An antibody Fv and its mutants against a DksA/TraR zinc finger protein

The starting design was an antibody Fv that sat across loops and neighbouring helices of its target, a DksA/TraR C4-type zinc finger domain-containing protein from Pseudomonadota. All structures were computed, and the effect of each mutation was judged by how a model scored the interface, with nothing measured experimentally.

Target sequence: MSQALTAPQLDELKQRLLARRQELHAQMAQNRANLAPAENTAGSVSQDENARLANQTREVDTRLTALDADELARIDRALEAMDAGDYGLCDACGCAIPFERLKIEPMTQHCVACKSAWEHKKGIARA

Starting design: VH: QVQLVQSGAEVKKPGASVKVSCKASGYTFTDYNINWMRQAPGQGLEWMGWIYVPFDLTKYADKFQGRVTFTLDTSISTAYMELSRLRSDDTAVYYCARSPDRGSPFDYWGQGTLVTVSS VL: DVVMTQSPLSLPVTLGQPASISCRSSQSVVGYYNTNYLHWYLQKPGQSPQLLIYKASNRASGVPDRFSGSGSGTDFTLKISRVEAEDVGVYYCMQTLQDPITFGQGTKLEIK

The predicted pose of the binder on its target:
């Protein structure tokens, strides 16, 4: 039987998630700054060209923000589970997920047994 | 806004079956589980089992094992509970309720479905 | 099965006065991380149950701070600091540590 995380193990994973969250916020801010160079790179000052560049920058920034927002949502869900006392427990069966697996993938939601049972049920996905 | 809407009241004879639907809206149906409870008139609440929606994985309370089946139609965000070989003591209000995972409380409940079993 | 026993089963209270409801489990409902898998619901007349307190002491969203939960292990208490008319109904404790999930018998709170 997998044992529940110790307080030091839980704190280690929590600090990693908090650090990653902060890193994502910084990345999003940097990406916005890096993706607004329209007046320096295009060489064109036409109204149509400025509008096209602004749209492209906004579109790229939106895509990067969406990717970071998805990871942020998963991090926030994990941190919320830590506060609620549910972190590191399989969402399907409630058993403890080993620290070594959570160390590799801190946002893992299912134990190996339940994940394997689901993959078996799908059949085709294993092939 | 999270909402669970159940099918309407049913009157059944002993030996028949009943199927209660529970349609979810306002959240990602496949991120939460559905629990089924019942409450006989003037009595307390009784858990019948649950379905872990992400894996379509069911667990039935021993009392109902062999008589109850939980199913899903994820394309319409709906869970179903079917209870067979009805008896008069199955007369109750049946509830669906969601939970985010095993061990969490049930935060949103359906309005209930009265099933009356009479001869 | 974990048997949940509430007391009192009937609780007449004067408006504005405190109320206290006890819930005892036949075995510990403490799970991983010292979490108490014990929750409180209110079922108002003609309505579905609504979550008040989860994991012994945490108020659910929108629940007034006059409701509080305490206790650990096998002994739990729900308190209402000042009972209001809208608090009438049946209160249930529920454990989610072990299958089958089980409820207390209910405590009917009434205004005197």
């Amino acid at each position: 039987m997998s044992q529940a995380l110790t307080a030091p193990q839980l704190d280690e994973l929590k600090q990693r998630l908090l650090a990653r969250r902060q890193e994502l916020h910084a990345q999003m801010a940097q990406n916005r700054a890096n993706l607004a160079p329209a007046e320096n790179t295009a060489g064109s000052v036409s109204q149509d060209e400025n509008a096209r560049l602004a749209n492209q920058t906004r579109e790229v920034d939106t895509r990067l923000t969406a990717l970071d927002a998805d990871e942020l949502a998963r991090i926030d869900r994990a941190l919320e589970a830590m506060d609620a006392g549910d972190y590191g427990l399989c969402d399907a069966c409630g058993c403890a997920i080993p620290f070594e697996r959570l160390k590799i993938e801190p946002m893992t939601q299912h134990c190996v047994a339940c994940k394997s049972a689901w993959e078996h049920k799908k059949g085709i996905a294993r092939a | 806004q999270v909402q669970l809407v159940q099918s309407g009241a049913e009157v059944k004879k002993p030996g028949a079956s009943v199927k209660v639907s529970c349609k979810a809206s306002g959240y990602t149906f496949t991120d939460y589980n559905i629990n089924w409870m019942r409450q006989a008139p003037g009595q307390g609440l009784e858990w019948m089992g649950w379905i872990y929606v992400p894996f379509d994985l069911t667990k039935y309370a021993d009392k109902f094992q062999g008589r109850v089946t939980f199913t899903l139609d994820t394309s319409i965000s709906t869970a179903y509970m079917e209870l067979s070989r009805l008896r008069s003591d199955d007369t109750a209000v049946y509830y669906c309720a969601r939970s985010p995972d095993r061990g969490s409380p049930f935060d949103y409940w359906g309005q209930g479905t009265l099933v009356t079993v009479s001869s | 099965d974990v048997v949940m026993t509430q007391s009192p089963l009937s609780l007449p209270v004067t408006l504005g006065q405190p109320a206290s409801i006890s819930c005892r489990s036949s075995q510990s409902v403490v799970g991983y991380y010292n979490t108490n898998y014990l929750h409180w619901y209110l079922q108002k007349p003609g309505q579905s149950p609504q979550l008040l307190i989860y994991k012994a002491s945490n108020r659910a969203s929108g629940v007034p701070d006059r409701f509080s939960g305490s206790g650990s292990g096998t002994d739990f208490t729900l308190k209402i600091s000042r009972v209001e008319a809208e608090d009438v109904g049946v209160y249930y404790c529920m454990q989610t540590l072990q299958d089958p999930i089980t409820f207390g018998q209910g405590t009917k709170l009434e205004i005197k």

Residues are numbered sequentially along each chain, without an antibody numbering scheme. Heavy-chain Tyr52 lay against target Asp91, Ala92 and His110 and hydrogen bonded to the histidine, while heavy-chain Trp50 also touched Ala92. Heavy-chain Phe55 rested on target His110, Cys114 and Trp118, and heavy-chain Asp56 paired with target Lys121. In CDR-H3, Asp101 sat near target Asp86 and Asp91, and Arg102 ran along the target loop from Asp91 to Gly94.

Light-chain Tyr32 and Tyr33 covered the patch where the target's N-terminal segment approached its Leu89. Light-chain Tyr37 and Lys55 both engaged target Asp86, through a hydrogen bond and a salt bridge respectively. This design was the initial reference, meaning the best design so far, on which a mutant was built and against which it was compared.

The first mutant combined heavy-chain p.Tyr52Phe and p.Asp56Thr, and it ranked far lower than the reference. Phenylalanine lacks the hydroxyl with which tyrosine could bond to target His110, and threonine lacks the charge needed for the salt bridge to target Lys121. The model could not place this mutant reliably, so its contacts were unknown, and the loss could not be apportioned between the mutations.

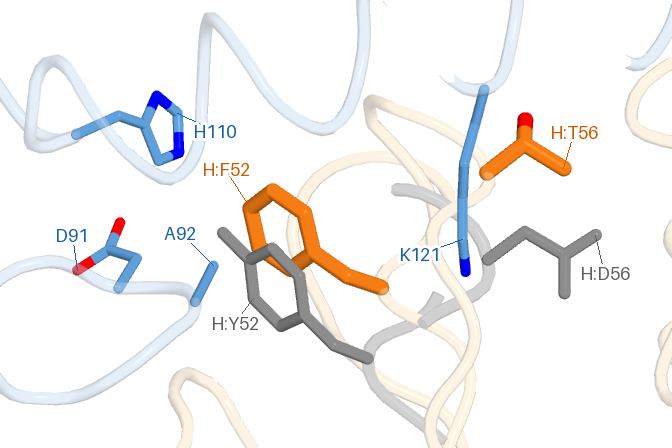
Heavy-chain p.Tyr52Phe and p.Asp56Thr are shown with old side chains in gray, new ones in orange, and target Asp91, Ala92, His110 and Lys121 in blue. Here and below, any dashes link polar atoms that lie close in one sampled model; the description keeps to bonds found in a majority of the models.

Light-chain p.Tyr33Arg came out about level in the prediction. The tyrosine had lain against target Ala4, Leu5, Gly85 and Leu89 and bonded to the backbones of Leu5 and Tyr87, whereas arginine kept only the Leu5 bond. The heavy chain adjusted too: among other shifts, its Asp31 gained a backbone hydrogen bond to target Arg77, while its Arg102 lost the one to target Asp91. Gains and losses may have balanced, and the tyrosine was retained.

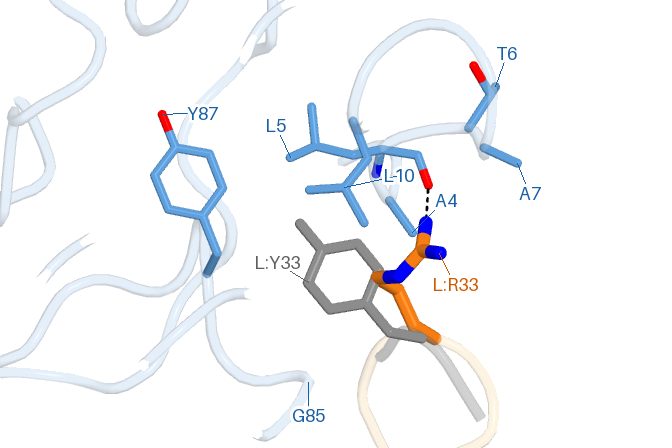
Light-chain p.Tyr33Arg is shown with target Ala4, Leu5, Leu10, Gly85 and Tyr87.

Pairing heavy-chain p.Tyr52His with light-chain p.Tyr37Gly made predicted affinity fall steeply. A smaller, more polar ring replaced the one against target Asp91, Ala92 and His110, and glycine removed the side chain that had bonded to target Asp86. No trustworthy binding geometry emerged, and the cost of the glycine itself remained unknown.

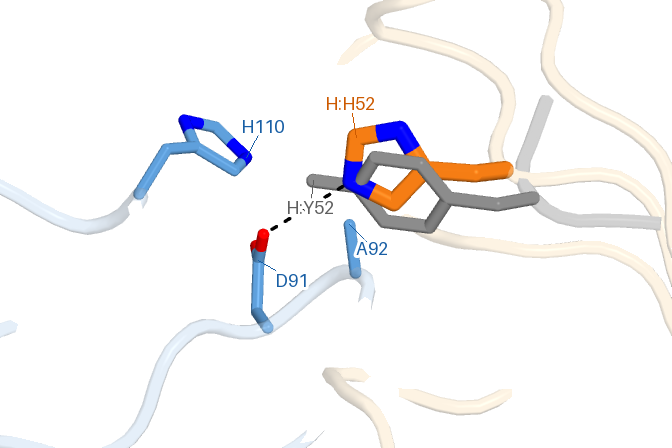
Heavy-chain p.Tyr52His appears beside target Asp91, Ala92 and His110.

Heavy-chain p.Tyr52His alone also underperformed badly in silico, so it needed no light-chain mutation to produce a large loss. Histidine can form hydrogen bonds, but it may have been too short to reach target His110 while covering Asp91 and Ala92. That remained an inference, because the modelled complex was again too uncertain to interpret.

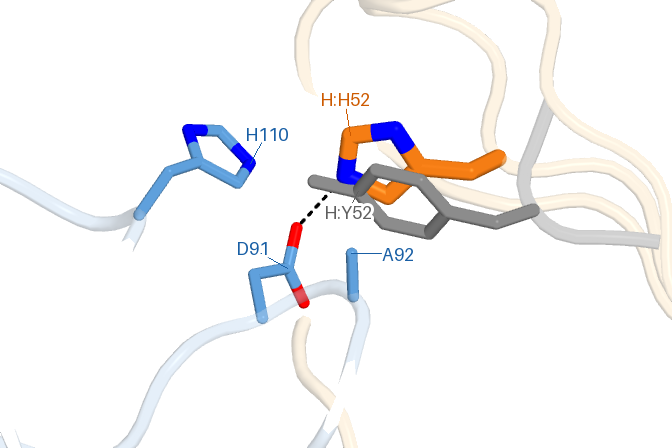
The single mutation heavy-chain p.Tyr52His is drawn with target Asp91, Ala92 and His110.

Heavy-chain p.Tyr52Phe on its own was far inferior by the score. It preserved the ring and removed only the hydroxyl, yet the model found no dependable placement for the Fv. This suggested that the hydrogen bond to target His110 helped to anchor the interface. The starting design remained the reference.

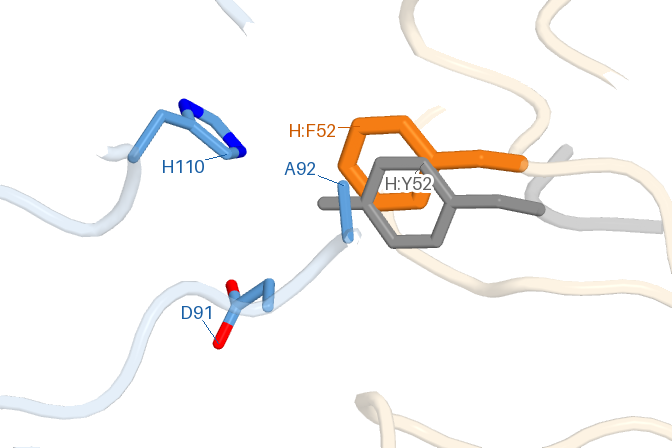
Heavy-chain p.Tyr52Phe is shown next to target Asp91, Ala92 and His110.

With heavy-chain p.Asp101Arg, predicted affinity rose. The aspartate had held a negative charge close to target Asp86 and Asp91. Arginine instead formed salt bridges with target Glu80 and Asp86 and lay against Ala81 and Asp91. Exchanging repulsion for attraction in this acidic patch probably explained the gain, even though the new positive charge came near target Arg77. This mutant became the reference.

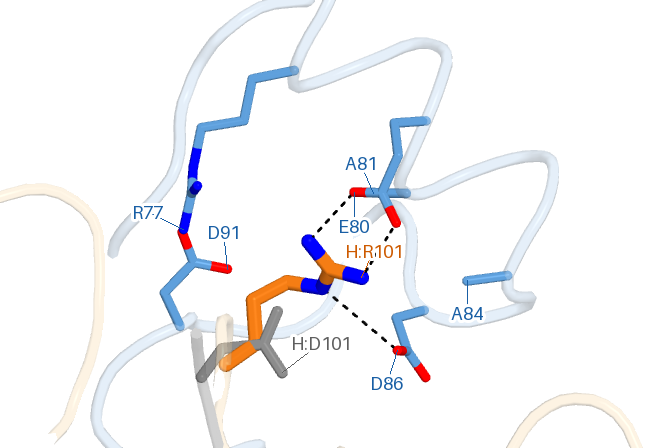
Heavy-chain p.Asp101Arg is drawn among target Arg77, Glu80, Ala81, Ala84, Asp86 and Asp91.

A mutant carrying heavy-chain p.Arg102Ile and light-chain p.Lys55Val came out far behind in the prediction. Isoleucine still touched target Cys93, but lost the contact with Ala92 and the backbone-to-backbone hydrogen bond with Asp91. Valine touched target Ala84, but could supply neither the lysine's bond to that backbone nor its salt bridge to Asp86. Heavy-chain Arg101 also exchanged target Glu80 for Asp91 as a salt-bridge partner. Removing positive charges beside an acidic surface was plausibly costly, although neither mutation was examined alone.

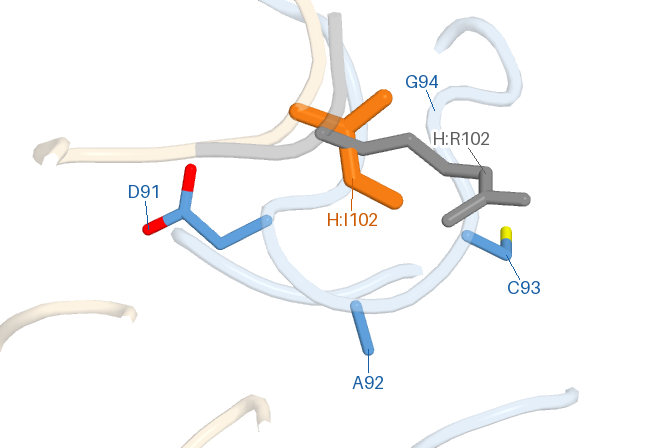
Heavy-chain p.Arg102Ile is shown along target Asp91, Ala92, Cys93 and Gly94.

Heavy-chain p.Asn33His together with p.Gly103Leu outperformed the reference in silico. The asparagine had only grazed target Asp91, whereas histidine settled against Ala92 and hydrogen bonded to its backbone. The glycine had made no persistent contact, whereas leucine rested on target Gly94, where the absence of a side chain leaves the backbone accessible. Heavy-chain Arg102 shifted its packing from target Ala92 to Gly94, and heavy-chain Arg101 no longer sat close to target Arg77. Fuller coverage of the loop seemed the likely benefit, and both mutations joined Arg101 in the new reference.

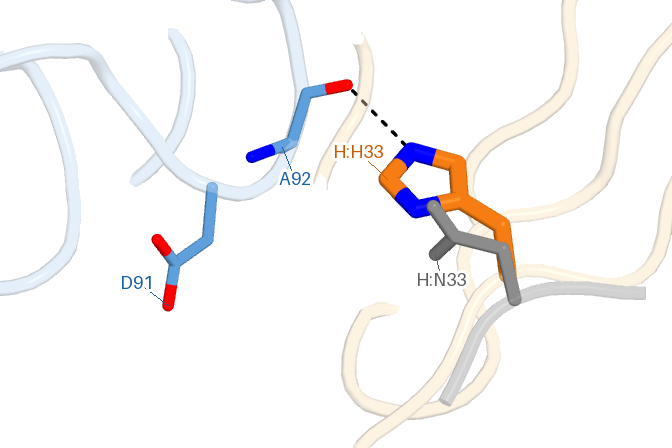
Heavy-chain p.Asn33His appears with target Asp91 and Ala92.

The reversion heavy-chain p.His33Asn, combined with heavy-chain p.Tyr52Phe, ranked far lower. Asparagine gave up the hold on target Ala92 and again merely brushed Asp91. Phenylalanine kept the ring's packing against target Asp91, Ala92 and His110, but made no hydrogen bond to the histidine. Since p.Tyr52Phe had already been very costly alone, this result could not establish how much heavy-chain His33 contributed.

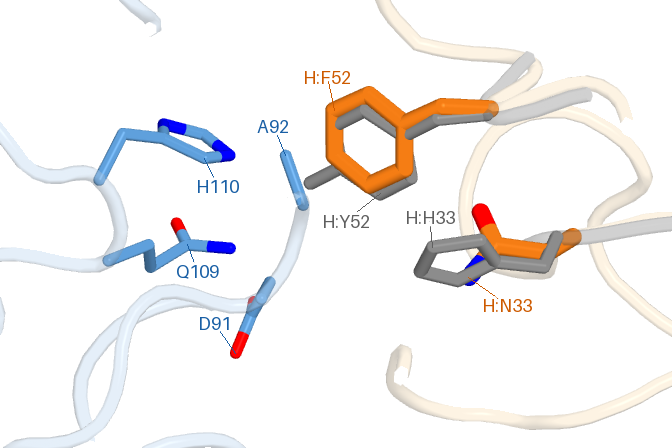
Heavy-chain p.Tyr52Phe and p.His33Asn are drawn with target Asp91, Ala92, Gln109 and His110.

Heavy-chain p.Tyr52Asp caused a large fall in predicted affinity. Aspartate still hydrogen bonded to target His110 and touched Ala92, but the packing against Asp91 and His110 disappeared. Heavy-chain His33 also left target Ala92 for the backbone of Asp91. A bond to His110 was apparently insufficient without the aromatic ring, and an added negative charge near target Asp91 may have compounded the loss.

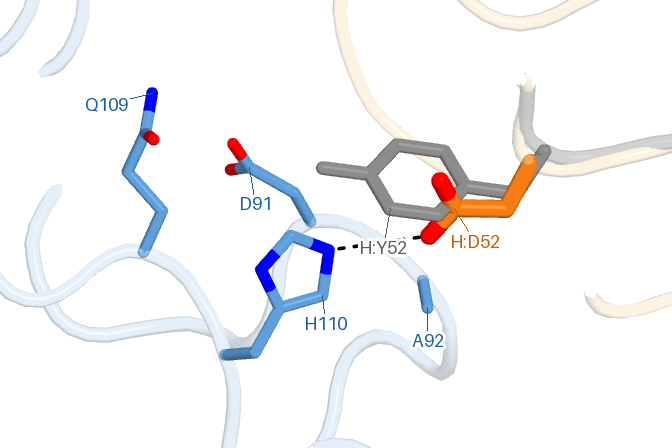
Heavy-chain p.Tyr52Asp is shown beside target Asp91, Ala92, Gln109 and His110.

Heavy-chain p.Ser104Ala was roughly equal to the reference by the score. Serine had made only marginal contact with target Asp86, and alanine made no lasting contact, consistent with a peripheral position. Heavy-chain Arg101 lost its salt bridge to target Glu80 and its packing against Asp91 without evident penalty. The mutation was not carried forward.

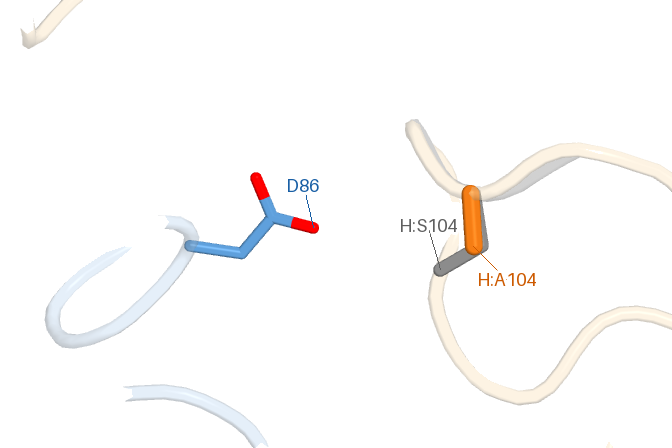
Heavy-chain p.Ser104Ala is drawn with target Asp86.

The heavy-chain p.Arg102Met mutant ranked lower. Methionine reproduced the arginine's backbone bond to target Asp91 and its packing against Cys93 and Gly94, so the contacts at this position did not explain the result. Neighbouring heavy-chain Leu103 did lose touch with target Gly94. That shift, or the removal of a positive charge near acidic target residues, might have been responsible.

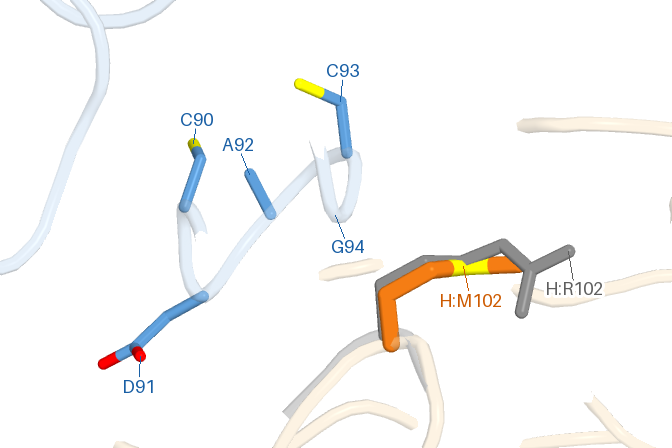
Heavy-chain p.Arg102Met appears along the target segment from Cys90 to Gly94.

Heavy-chain p.Tyr52Phe with light-chain p.Tyr33Gln came out behind in the prediction. Phenylalanine again kept its packing but lost the bond to target His110. In this reference, light-chain Tyr33 touched target Ala4, Leu5, Leu10, Gly85 and Tyr87 and bonded to the Tyr87 backbone; glutamine only touched Ala4 and bonded to the Leu5 backbone. The drop was smaller than in the other p.Tyr52Phe mutants. A regained salt bridge between heavy-chain Asp56 and target Lys121 may have softened it, but the glutamine's own effect was unresolved.

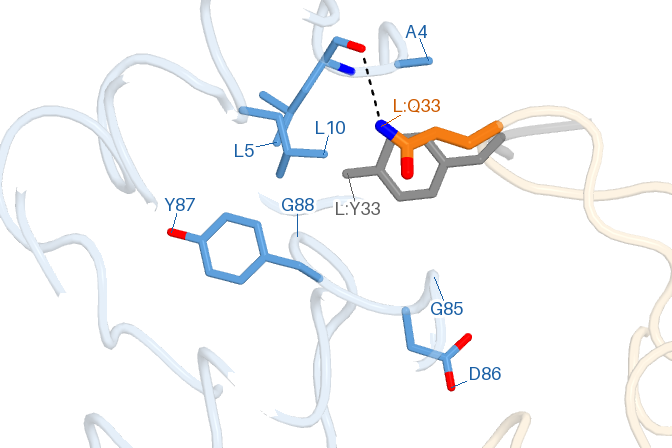
Light-chain p.Tyr33Gln is shown with target Ala4, Leu5, Leu10 and the stretch from Gly85 to Gly88.

Heavy-chain p.Asp56Glu left predicted affinity essentially unchanged. Both residues made a backbone hydrogen bond to target Lys121, an interaction that should depend little on side-chain length, and the charge was conserved. The reference kept its aspartate.

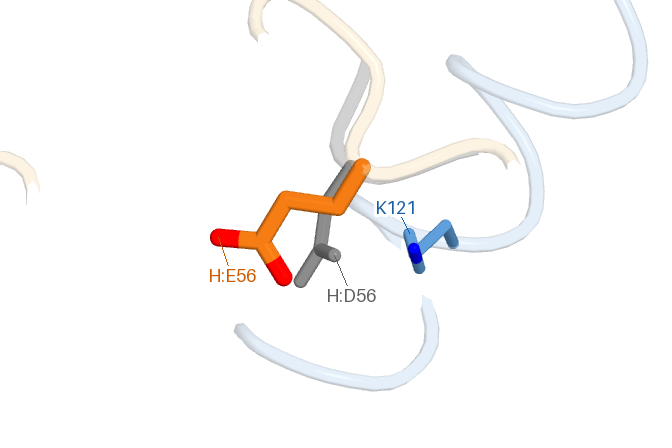
Heavy-chain p.Asp56Glu is drawn beside target Lys121.

The best design overall carried heavy-chain p.Asn33His, p.Asp101Arg and p.Gly103Leu, with the light chain unchanged. It ranked far higher than the starting design, and its interface was predicted with confidence.

Final design: VH: QVQLVQSGAEVKKPGASVKVSCKASGYTFTDYHINWMRQAPGQGLEWMGWIYVPFDLTKYADKFQGRVTFTLDTSISTAYMELSRLRSDDTAVYYCARSPRRLSPFDYWGQGTLVTVSS VL: DVVMTQSPLSLPVTLGQPASISCRSSQSVVGYYNTNYLHWYLQKPGQSPQLLIYKASNRASGVPDRFSGSGSGTDFTLKISRVEAEDVGVYYCMQTLQDPITFGQGTKLEIK

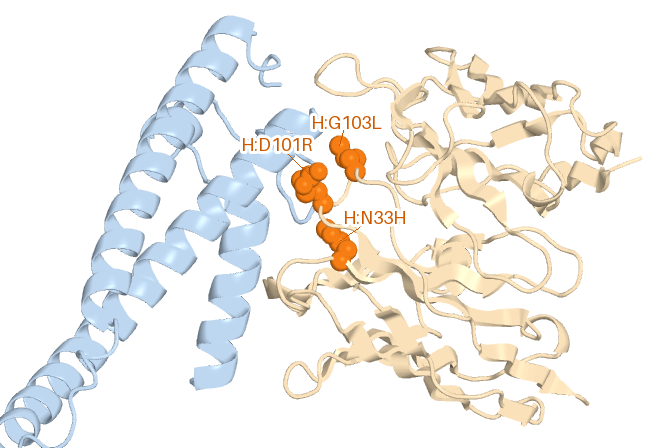
The whole final complex is shown with the target in pale blue, the binder in pale orange, and the side chains that differ from the start as orange spheres.

Taken together, the predictions favored a binder that closely covered the target loop from Asp91 to Gly94 and brought positive charge to the acidic patch beside it. Heavy-chain position 52 called for tyrosine, apparently because it offered both a ring for packing and a hydroxyl for target His110. Arginine was preferred at heavy-chain 101, facing target Glu80 and Asp86, and at heavy-chain 102 along the loop. A hydrogen-bonding histidine at heavy-chain 33 and a hydrophobic leucine at heavy-chain 103 were favored as a pair, covering target Ala92 and Gly94.

Light-chain Tyr37 and Lys55 looked worth keeping as partners for target Asp86, though each was changed only alongside another mutation. Heavy-chain Phe55 and light-chain Tyr32 supplied aromatic packing but were never varied. The model tolerated arginine at light-chain 33, glutamate at heavy-chain 56 and alanine at heavy-chain 104. It disfavored every tested replacement of heavy-chain Tyr52, an acidic residue at heavy-chain 101, and uncharged hydrophobic substitutes for heavy-chain Arg102.